Binding a DUF4872 domain-containing protein with a helical minibinder

The target is a DUF4872 domain-containing protein from Bacillales, possibly one domain of it, and the binder has 90 residues. All structures here are computed, and each verdict comes from a prediction about the interface rather than a measured affinity.

Target sequence: MKKVKTWFERSTNIEADLLLVANLMENRGTGGALFRKMYKSFLKEAQLLIEDDALTQAYHMFKDIVINWENVIELIKKVGLTQSKTFLNEASTILDKLAEQEYEAMNLLLKINMSSIHLKMIRIKIFLNMLRLYYSN

Starting binder: MLNIVDALFRILERIVYEMIKENFGSDGDSDDAKEEAKKILKKRQKNYEEFKKLVEKNEDDEEALEKLVVSAIINNGEWMAEVEKLIFKF

The predicted pose of the binder on its target:
């Protein structure tokens, strides 16, 4: 989280904005849209397994995070084609929003409630017992 | 609690495997990527066995088990970041 905040603080300088964008593109494994797409898919299945409002809300936030990352990628392509500071400034603004969204989503994950986990475990246990009886002949 | 932690790691494994297939295909052109994916999955299996031991060690401590479930959810994100690095390496 501090690495992302530090990068966005540097983006208030237009020349630093270009360096930040280039670093993100070169270090795709640390801040790319593909990770967010995979994690969104994981949270989708996890929130079906663990019925918890905070987990479900985090999944919905990651849906929006993926959209915003896709928008940043399109803006960076336009910077490469046009050399426009306008598209670079737009990308920087979305990256600031993304930093806040990802911070909030991770804080939601820390609020996952144990009672919801216990209820899901009870449902799984009942389901497994029903399968056991069914397949015992 | 073990059933939930196991399910979370199985979900991770499926998503990682499908992403490797989508980005490198299932043919021989991606042999290096498949070998690197095997290394990631082997490290994950070691990490899962460590989580399993922690769950068993704390089976009577509901607060500790809850934190282990949350940690498993976050840890799976870190493994997905490793897969992203692999995909863009090739």

The binder meets the target through helices 1 and 3. On helix 1, Leu8, Ile11 and Ile15 cover target Phe42, while Arg14 forms a salt bridge with target Glu45. Helix 3 runs from target Met114, beside binder Glu66, to target Leu34 and Phe35, beside binder Glu84. Each mutant is built from and compared with the best design so far, called the parent. All changes are in the binder.

1. Problem: What do I4L, F51L and E84D do to the starting design? Solution: The modelled interface deteriorates sharply, and the parent stays. Glu84 hydrogen-bonds to the target backbone at Gly32, Leu34 and Phe35, which the shorter aspartate may not reach. Ile4 lies against target Ile50, while Phe51 has no regular partner. The mutant has no reliable placement, so its contacts are unknown.

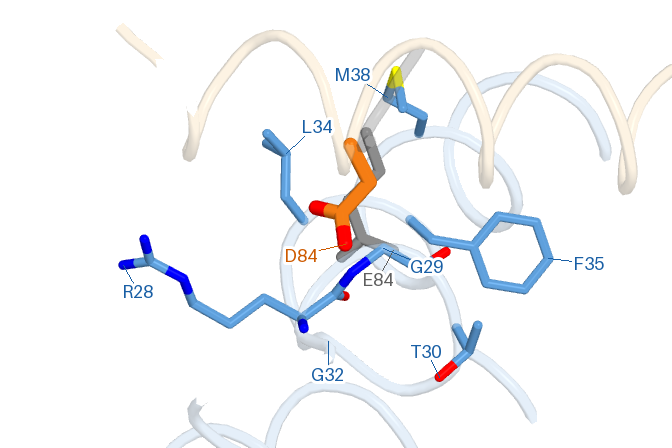
E84D near target Gly32, Leu34 and Phe35, with the old side chain gray, the new one orange and the target blue. In every panel, a dashed line is a polar contact in that particular model; a bond that most other predictions lack is treated as absent in the text.

2. Problem: How does a mutant with I11K, K85E and F88H fare? Solution: The modelled interface is much poorer, with no dependable pose. Lysine puts a charge where Ile11 covers target Phe42, a plausible cost. Histidine replaces a ring resting on target Arg28 and Leu34, while Lys85 lies outside the interface.

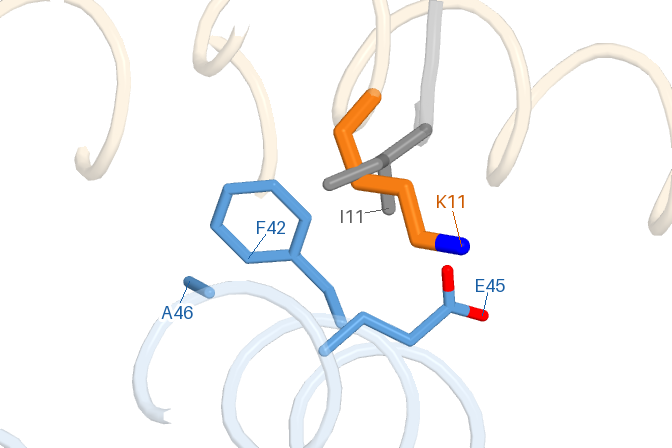
I11K beside target Phe42, Glu45 and Ala46.

3. Problem: What follows from A7L, L8A and E62N? Solution: The modelled interface deteriorates badly, leaving the docking uncertain. Leu8 sits among target Phe42, Leu49 and Ile50, where alanine probably leaves a gap. Leucine adds bulk where Ala7 meets target Leu49, and shortening Glu62 risks its hydrogen bond to target His118.

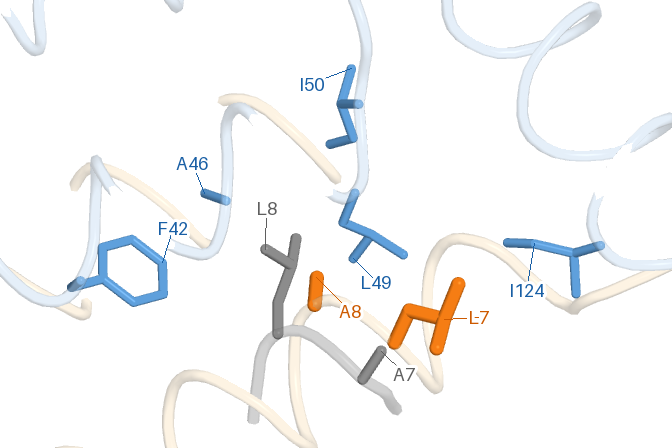
L8A and A7L near target Phe42, Leu49 and Ile50.

4. Problem: What is the effect of K43E, A81Q and F88S? Solution: The modelled interface improves, and this mutant becomes the parent. Ser88 trades the ring's packing for a backbone-to-backbone hydrogen bond with target Arg28. Gln81 keeps alanine's contact with target Phe35, and position 43, on helix 2, stays uninvolved. Binder Ile87 now reaches target Arg28, and Glu84 adds a bond to the backbone of target Ala33. The helix end may settle more closely, though no change is tested alone.

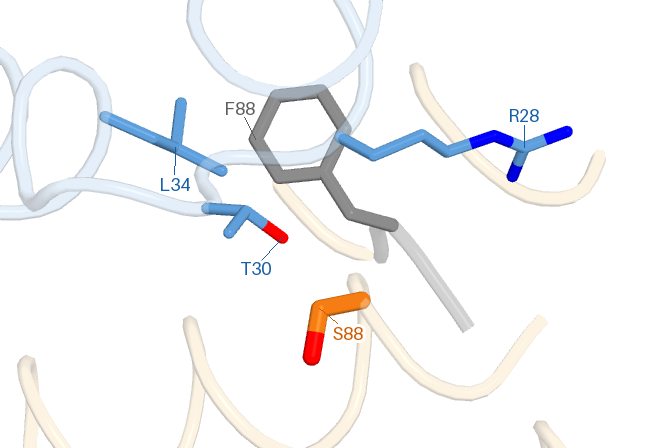
F88S with target Arg28, Thr30 and Leu34.

5. Problem: How does the new parent respond to I73A, G77R and F90L? Solution: A large deterioration of the modelled interface follows, with no trustworthy pose. Alanine removes much of the side chain that Ile73 lays against target Phe42. Gly77 just grazes target Phe35 and Tyr39, where arginine may lack room. Phe90 bonds to target Arg28 through its backbone, as leucine could too.

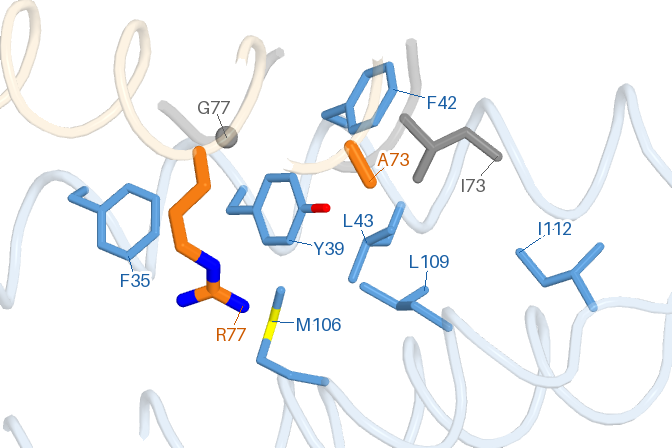
I73A and G77R near target Phe35, Tyr39 and Phe42.

6. Problem: What happens with A7G, R14F and M80H? Solution: The modelled interface suffers heavily, and the binder cannot be placed reliably. Flexible, nonpolar Met80 nestles among target Phe35, Met38, Tyr39 and Phe42, a site that probably suits a polar ring poorly. Phenylalanine cannot supply Arg14's salt bridge, and glycine may loosen helix 1.

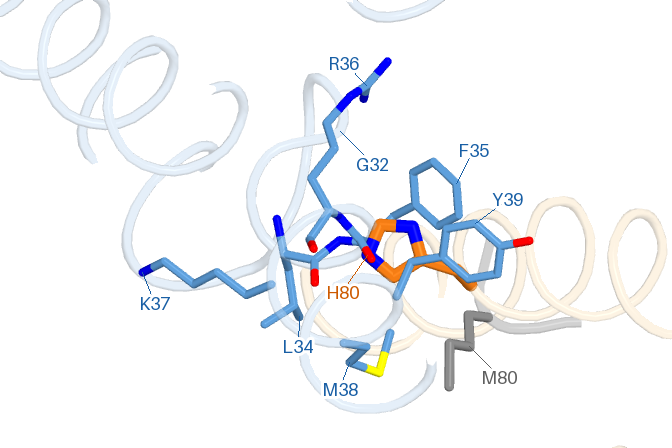
M80H near target Phe35, Met38 and Tyr39.

7. Problem: Where do M19F, N23Y and E84M lead? Solution: The modelled interface deteriorates, so the parent stands. Phe19 keeps methionine's contacts with target Leu34 and Met38, and Tyr23 gains a hydrogen bond to the backbone of target Asn27. Met84 touches target Leu34, Phe35 and Met38 but forfeits glutamate's hydrogen bonds, while binder Val83 and Ile87 lose contacts. The losses apparently outweigh the gains.

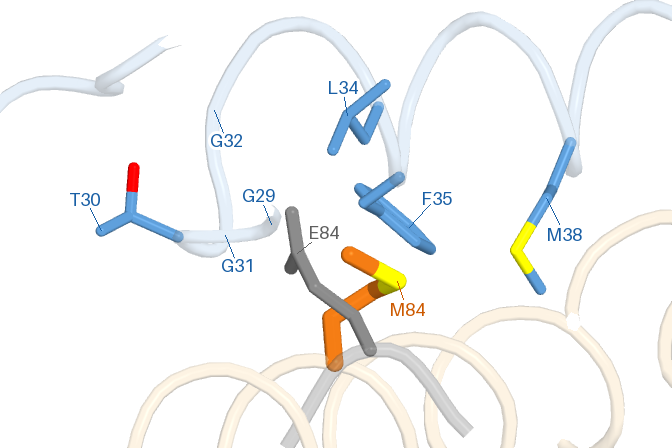
E84M beside target Leu34, Phe35 and Met38.

8. Problem: What comes of E66K, N75A and E84D? Solution: Here the modelled interface deteriorates, and the pose is unresolved. Lysine reverses the charge of Glu66, which touches target Met114 and hydrogen-bonds to its backbone. Aspartate again shortens position 84, while Asn75 has no contact to lose.

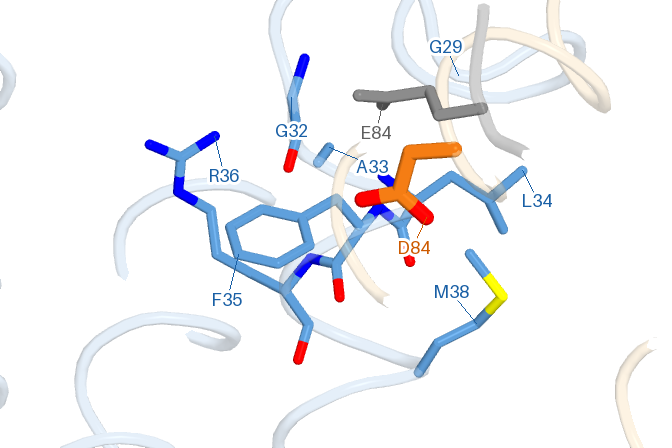
E84D near target Gly32, Ala33, Leu34 and Phe35.

9. Problem: How do N23L, E66V and N76S affect the parent? Solution: They leave the modelled interface far poorer, without a credible pose. Valine's side chain cannot hydrogen-bond to target Met114, which may matter. Serine replaces Asn76 against target Phe42, and Asn23 only brushes target Asn27 and Arg28.

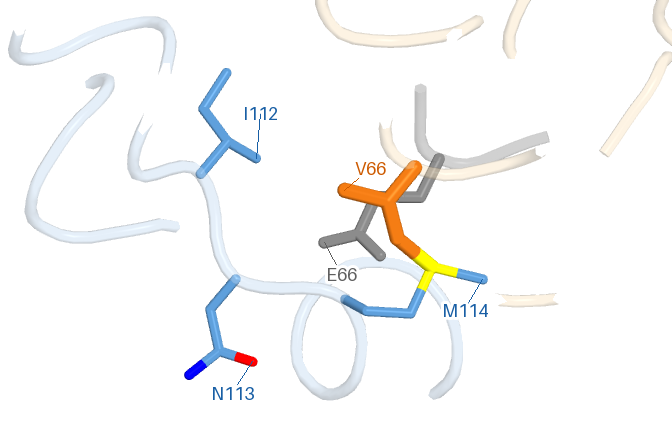
E66V near target Ile112, Asn113 and Met114.

10. Problem: What results from I4A, I11L and R14L, all on helix 1? Solution: The modelled interface deteriorates greatly, and no firm placement emerges. Alanine offers target Ile50 less surface than Ile4, and Leu11 changes the shape facing target Phe42. As in mutant 6, losing Arg14 removes the partner of target Glu45, a possible shared cause.

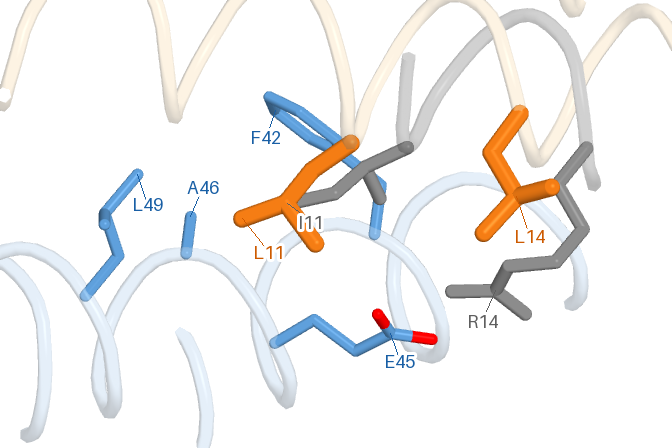
I11L and R14L beside target Phe42 and Glu45.

11. Problem: How does the combination M1F, N76M and E84R behave? Solution: Its modelled interface is far worse and its docking doubtful. Arginine brings bulk and the opposite charge to backbone groups that bond with Glu84, probably a poor match. Methionine enlarges position 76 against target Phe42, while Met1 only skims target Ile117 and His118.

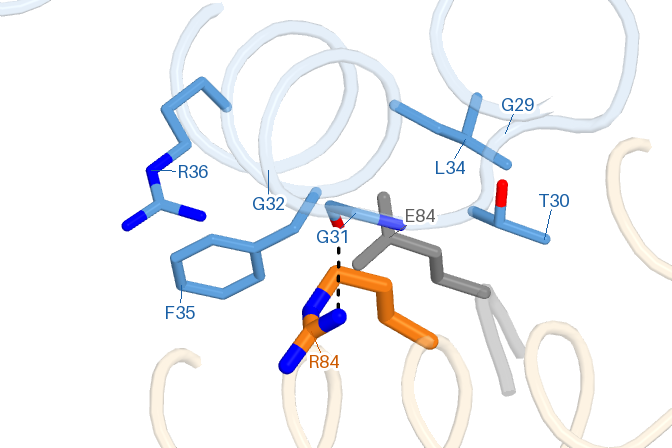
E84R near target Gly32, Leu34 and Phe35.

12. Problem: What do E66I, G77I and E84M produce? Solution: The modelled interface deteriorates steeply, with no convincing pose. Both glutamates give way to side chains unable to hydrogen-bond with the target backbone. Isoleucine at 77, like arginine earlier, may crowd target Phe35 and Tyr39.

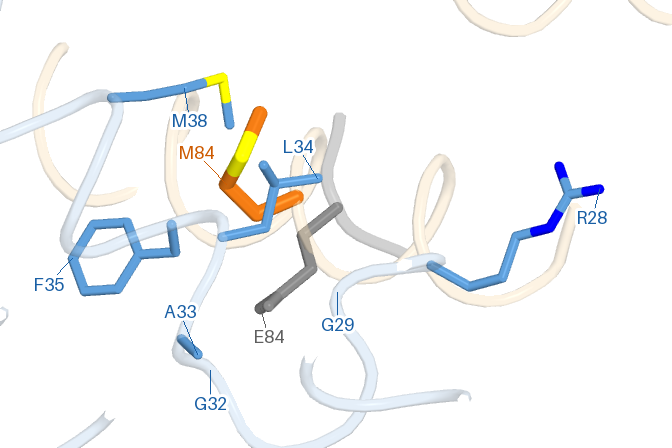
E84M near target Gly32, Ala33, Leu34 and Phe35.

13. Problem: What is the outcome of D6E, E84A and I87L? Solution: The modelled interface improves, and all three changes are carried forward. Ala84 gives up the hydrogen bonds yet fits against target Gly31, Leu34 and Phe35, so those bonds are dispensable here. Its small size may allow a fit that aspartate, methionine and arginine do not. Leu87 keeps target Leu34 but releases target Arg28. Glu6 gains a salt bridge to target Arg132, and helix 1 exchanges target Leu49 for Ile124, Phe127 and Leu128. Any of these could contribute.

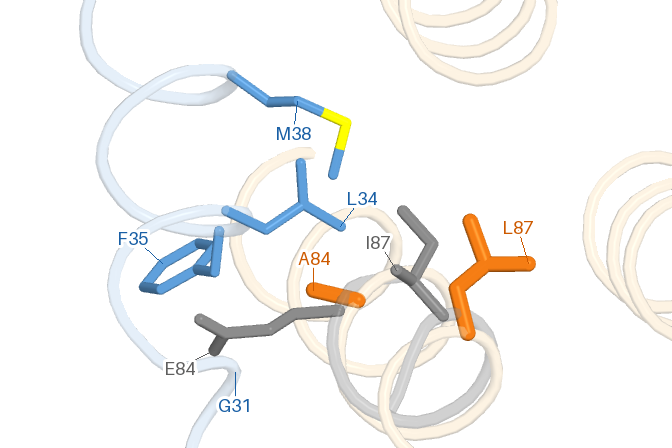
E84A and I87L with target Gly31, Leu34 and Phe35.

14. Problem: How does this parent take A7L, L8F and V69Q? Solution: The modelled interface deteriorates severely, leaving the pose in doubt. Ala7, now against target Leu128, and Leu8, against target Phe42 and Ile50, both grow and may overfill their spaces. Glutamine puts a polar group where Val69 meets target Met114.

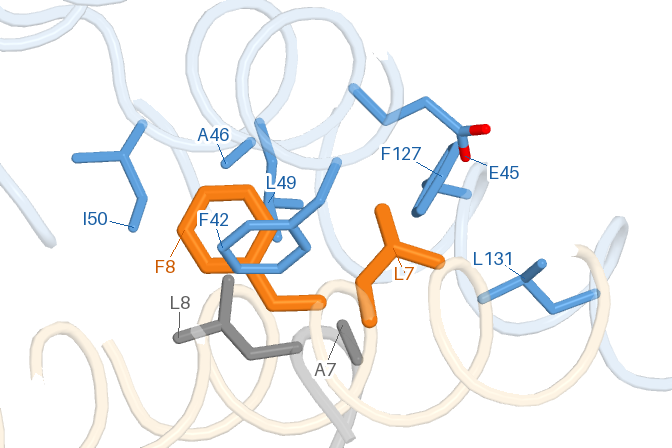
L8F and A7L near target Phe42, Ile50 and Phe127.

15. Problem: What happens with L12A, V70R and N76A? Solution: An improvement in the modelled interface makes this mutant the parent. Arg70 keeps valine's contact with target Ile112, reaches target Leu110 and hydrogen-bonds to the backbone of target Ile112. Its long nonpolar stem and polar tip seem suited to this helix-to-loop junction. Ala12 touches target Phe42, which Leu12 does not do consistently, and Ala76 retains asparagine's contact there. The credit remains shared.

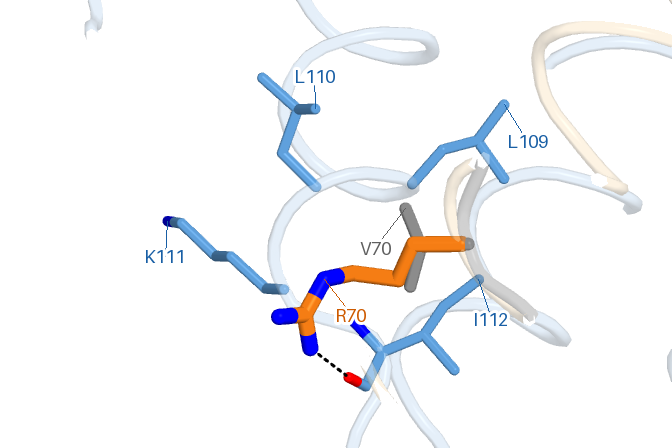
V70R beside target Leu110, Lys111 and Ile112.

16. Problem: What do N3E, I4L and E13V do? Solution: The modelled interface is essentially unchanged, and the parent is kept. Glu3 gains target Lys125 and Leu128, Leu4 adds target Ile117 and Ile124 to Ile50, and Val13 grazes target Tyr135. These extra contacts do not explain the level result.

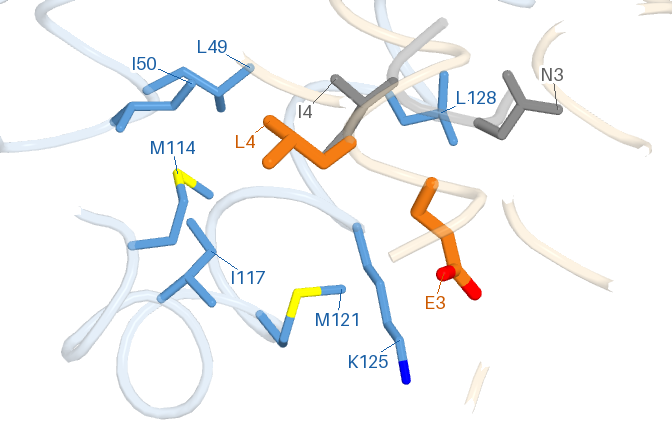
I4L and N3E near target Ile50, Ile117, Lys125 and Leu128.

17. Problem: How do I15R, E66Y and S71V compare with the parent? Solution: The modelled interface deteriorates, and the changes are dropped. Arg15 forms a salt bridge to target Glu45 but loses isoleucine's contact with target Met38. Tyr66 touches target Met114 without glutamate's hydrogen bond. Val71 reaches target Trp7 and helix 2 reaches target Val4, evidently without compensating.

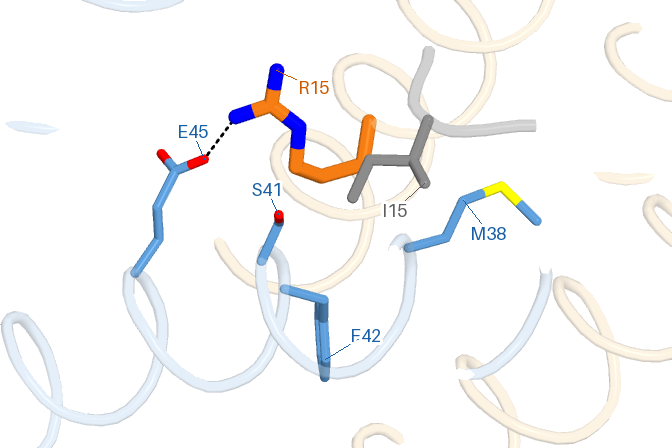
I15R with target Met38, Ser41, Phe42 and Glu45.

18. Problem: What follows from E66T, I73R and Q81Y? Solution: The modelled interface deteriorates drastically, with no reliable docking. Arginine brings charge where Ile73 meets target Phe42 and Leu109, probably an unfavorable setting. Threonine may be too short for Glu66's hydrogen bond, and tyrosine adds bulk beside target Phe35.

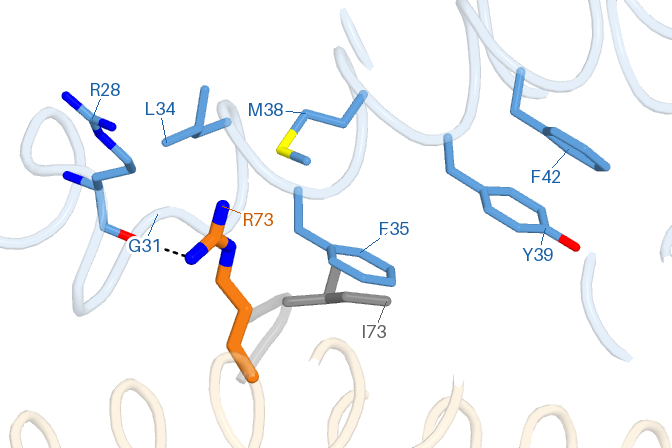
I73R near target Phe35, Tyr39 and Phe42.

The best design is mutant 15, which accumulates K43E, A81Q, F88S, D6E, E84A, I87L, L12A, V70R and N76A. Its interface is confidently predicted and much improved over the start.

Final binder: MLNIVEALFRIAERIVYEMIKENFGSDGDSDDAKEEAKKILKERQKNYEEFKKLVEKNEDDEEALEKLVRSAIINAGEWMQEVAKLLSKF

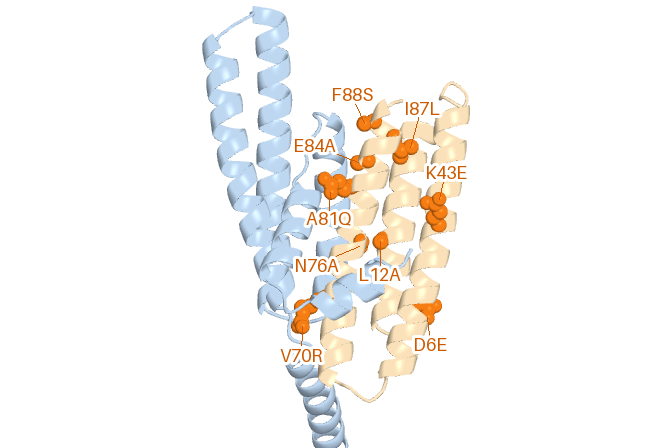
The final complex, with the target pale blue, the binder pale orange and side chains that differ from the start as orange spheres.

Because changes always come in groups, preferences at single positions are inferences. The predictions favor a nonpolar core around target Phe35, Met38, Tyr39 and Phe42, supplied by binder Leu8, Ile11, Ile15, Ile73 and Met80. Small side chains suit its margins: alanine at binder positions 7, 12, 76 and 84, and glycine at 77. Around this core, they favor long polar binder residues: Arg14 paired with target Glu45, Glu66 bonded to the backbone of target Met114, and Arg70 to that of target Ile112. They disfavor putting charge in the core, resizing Leu8, enlarging positions 7 or 77, and giving up Arg14 or Glu66 for extra packing.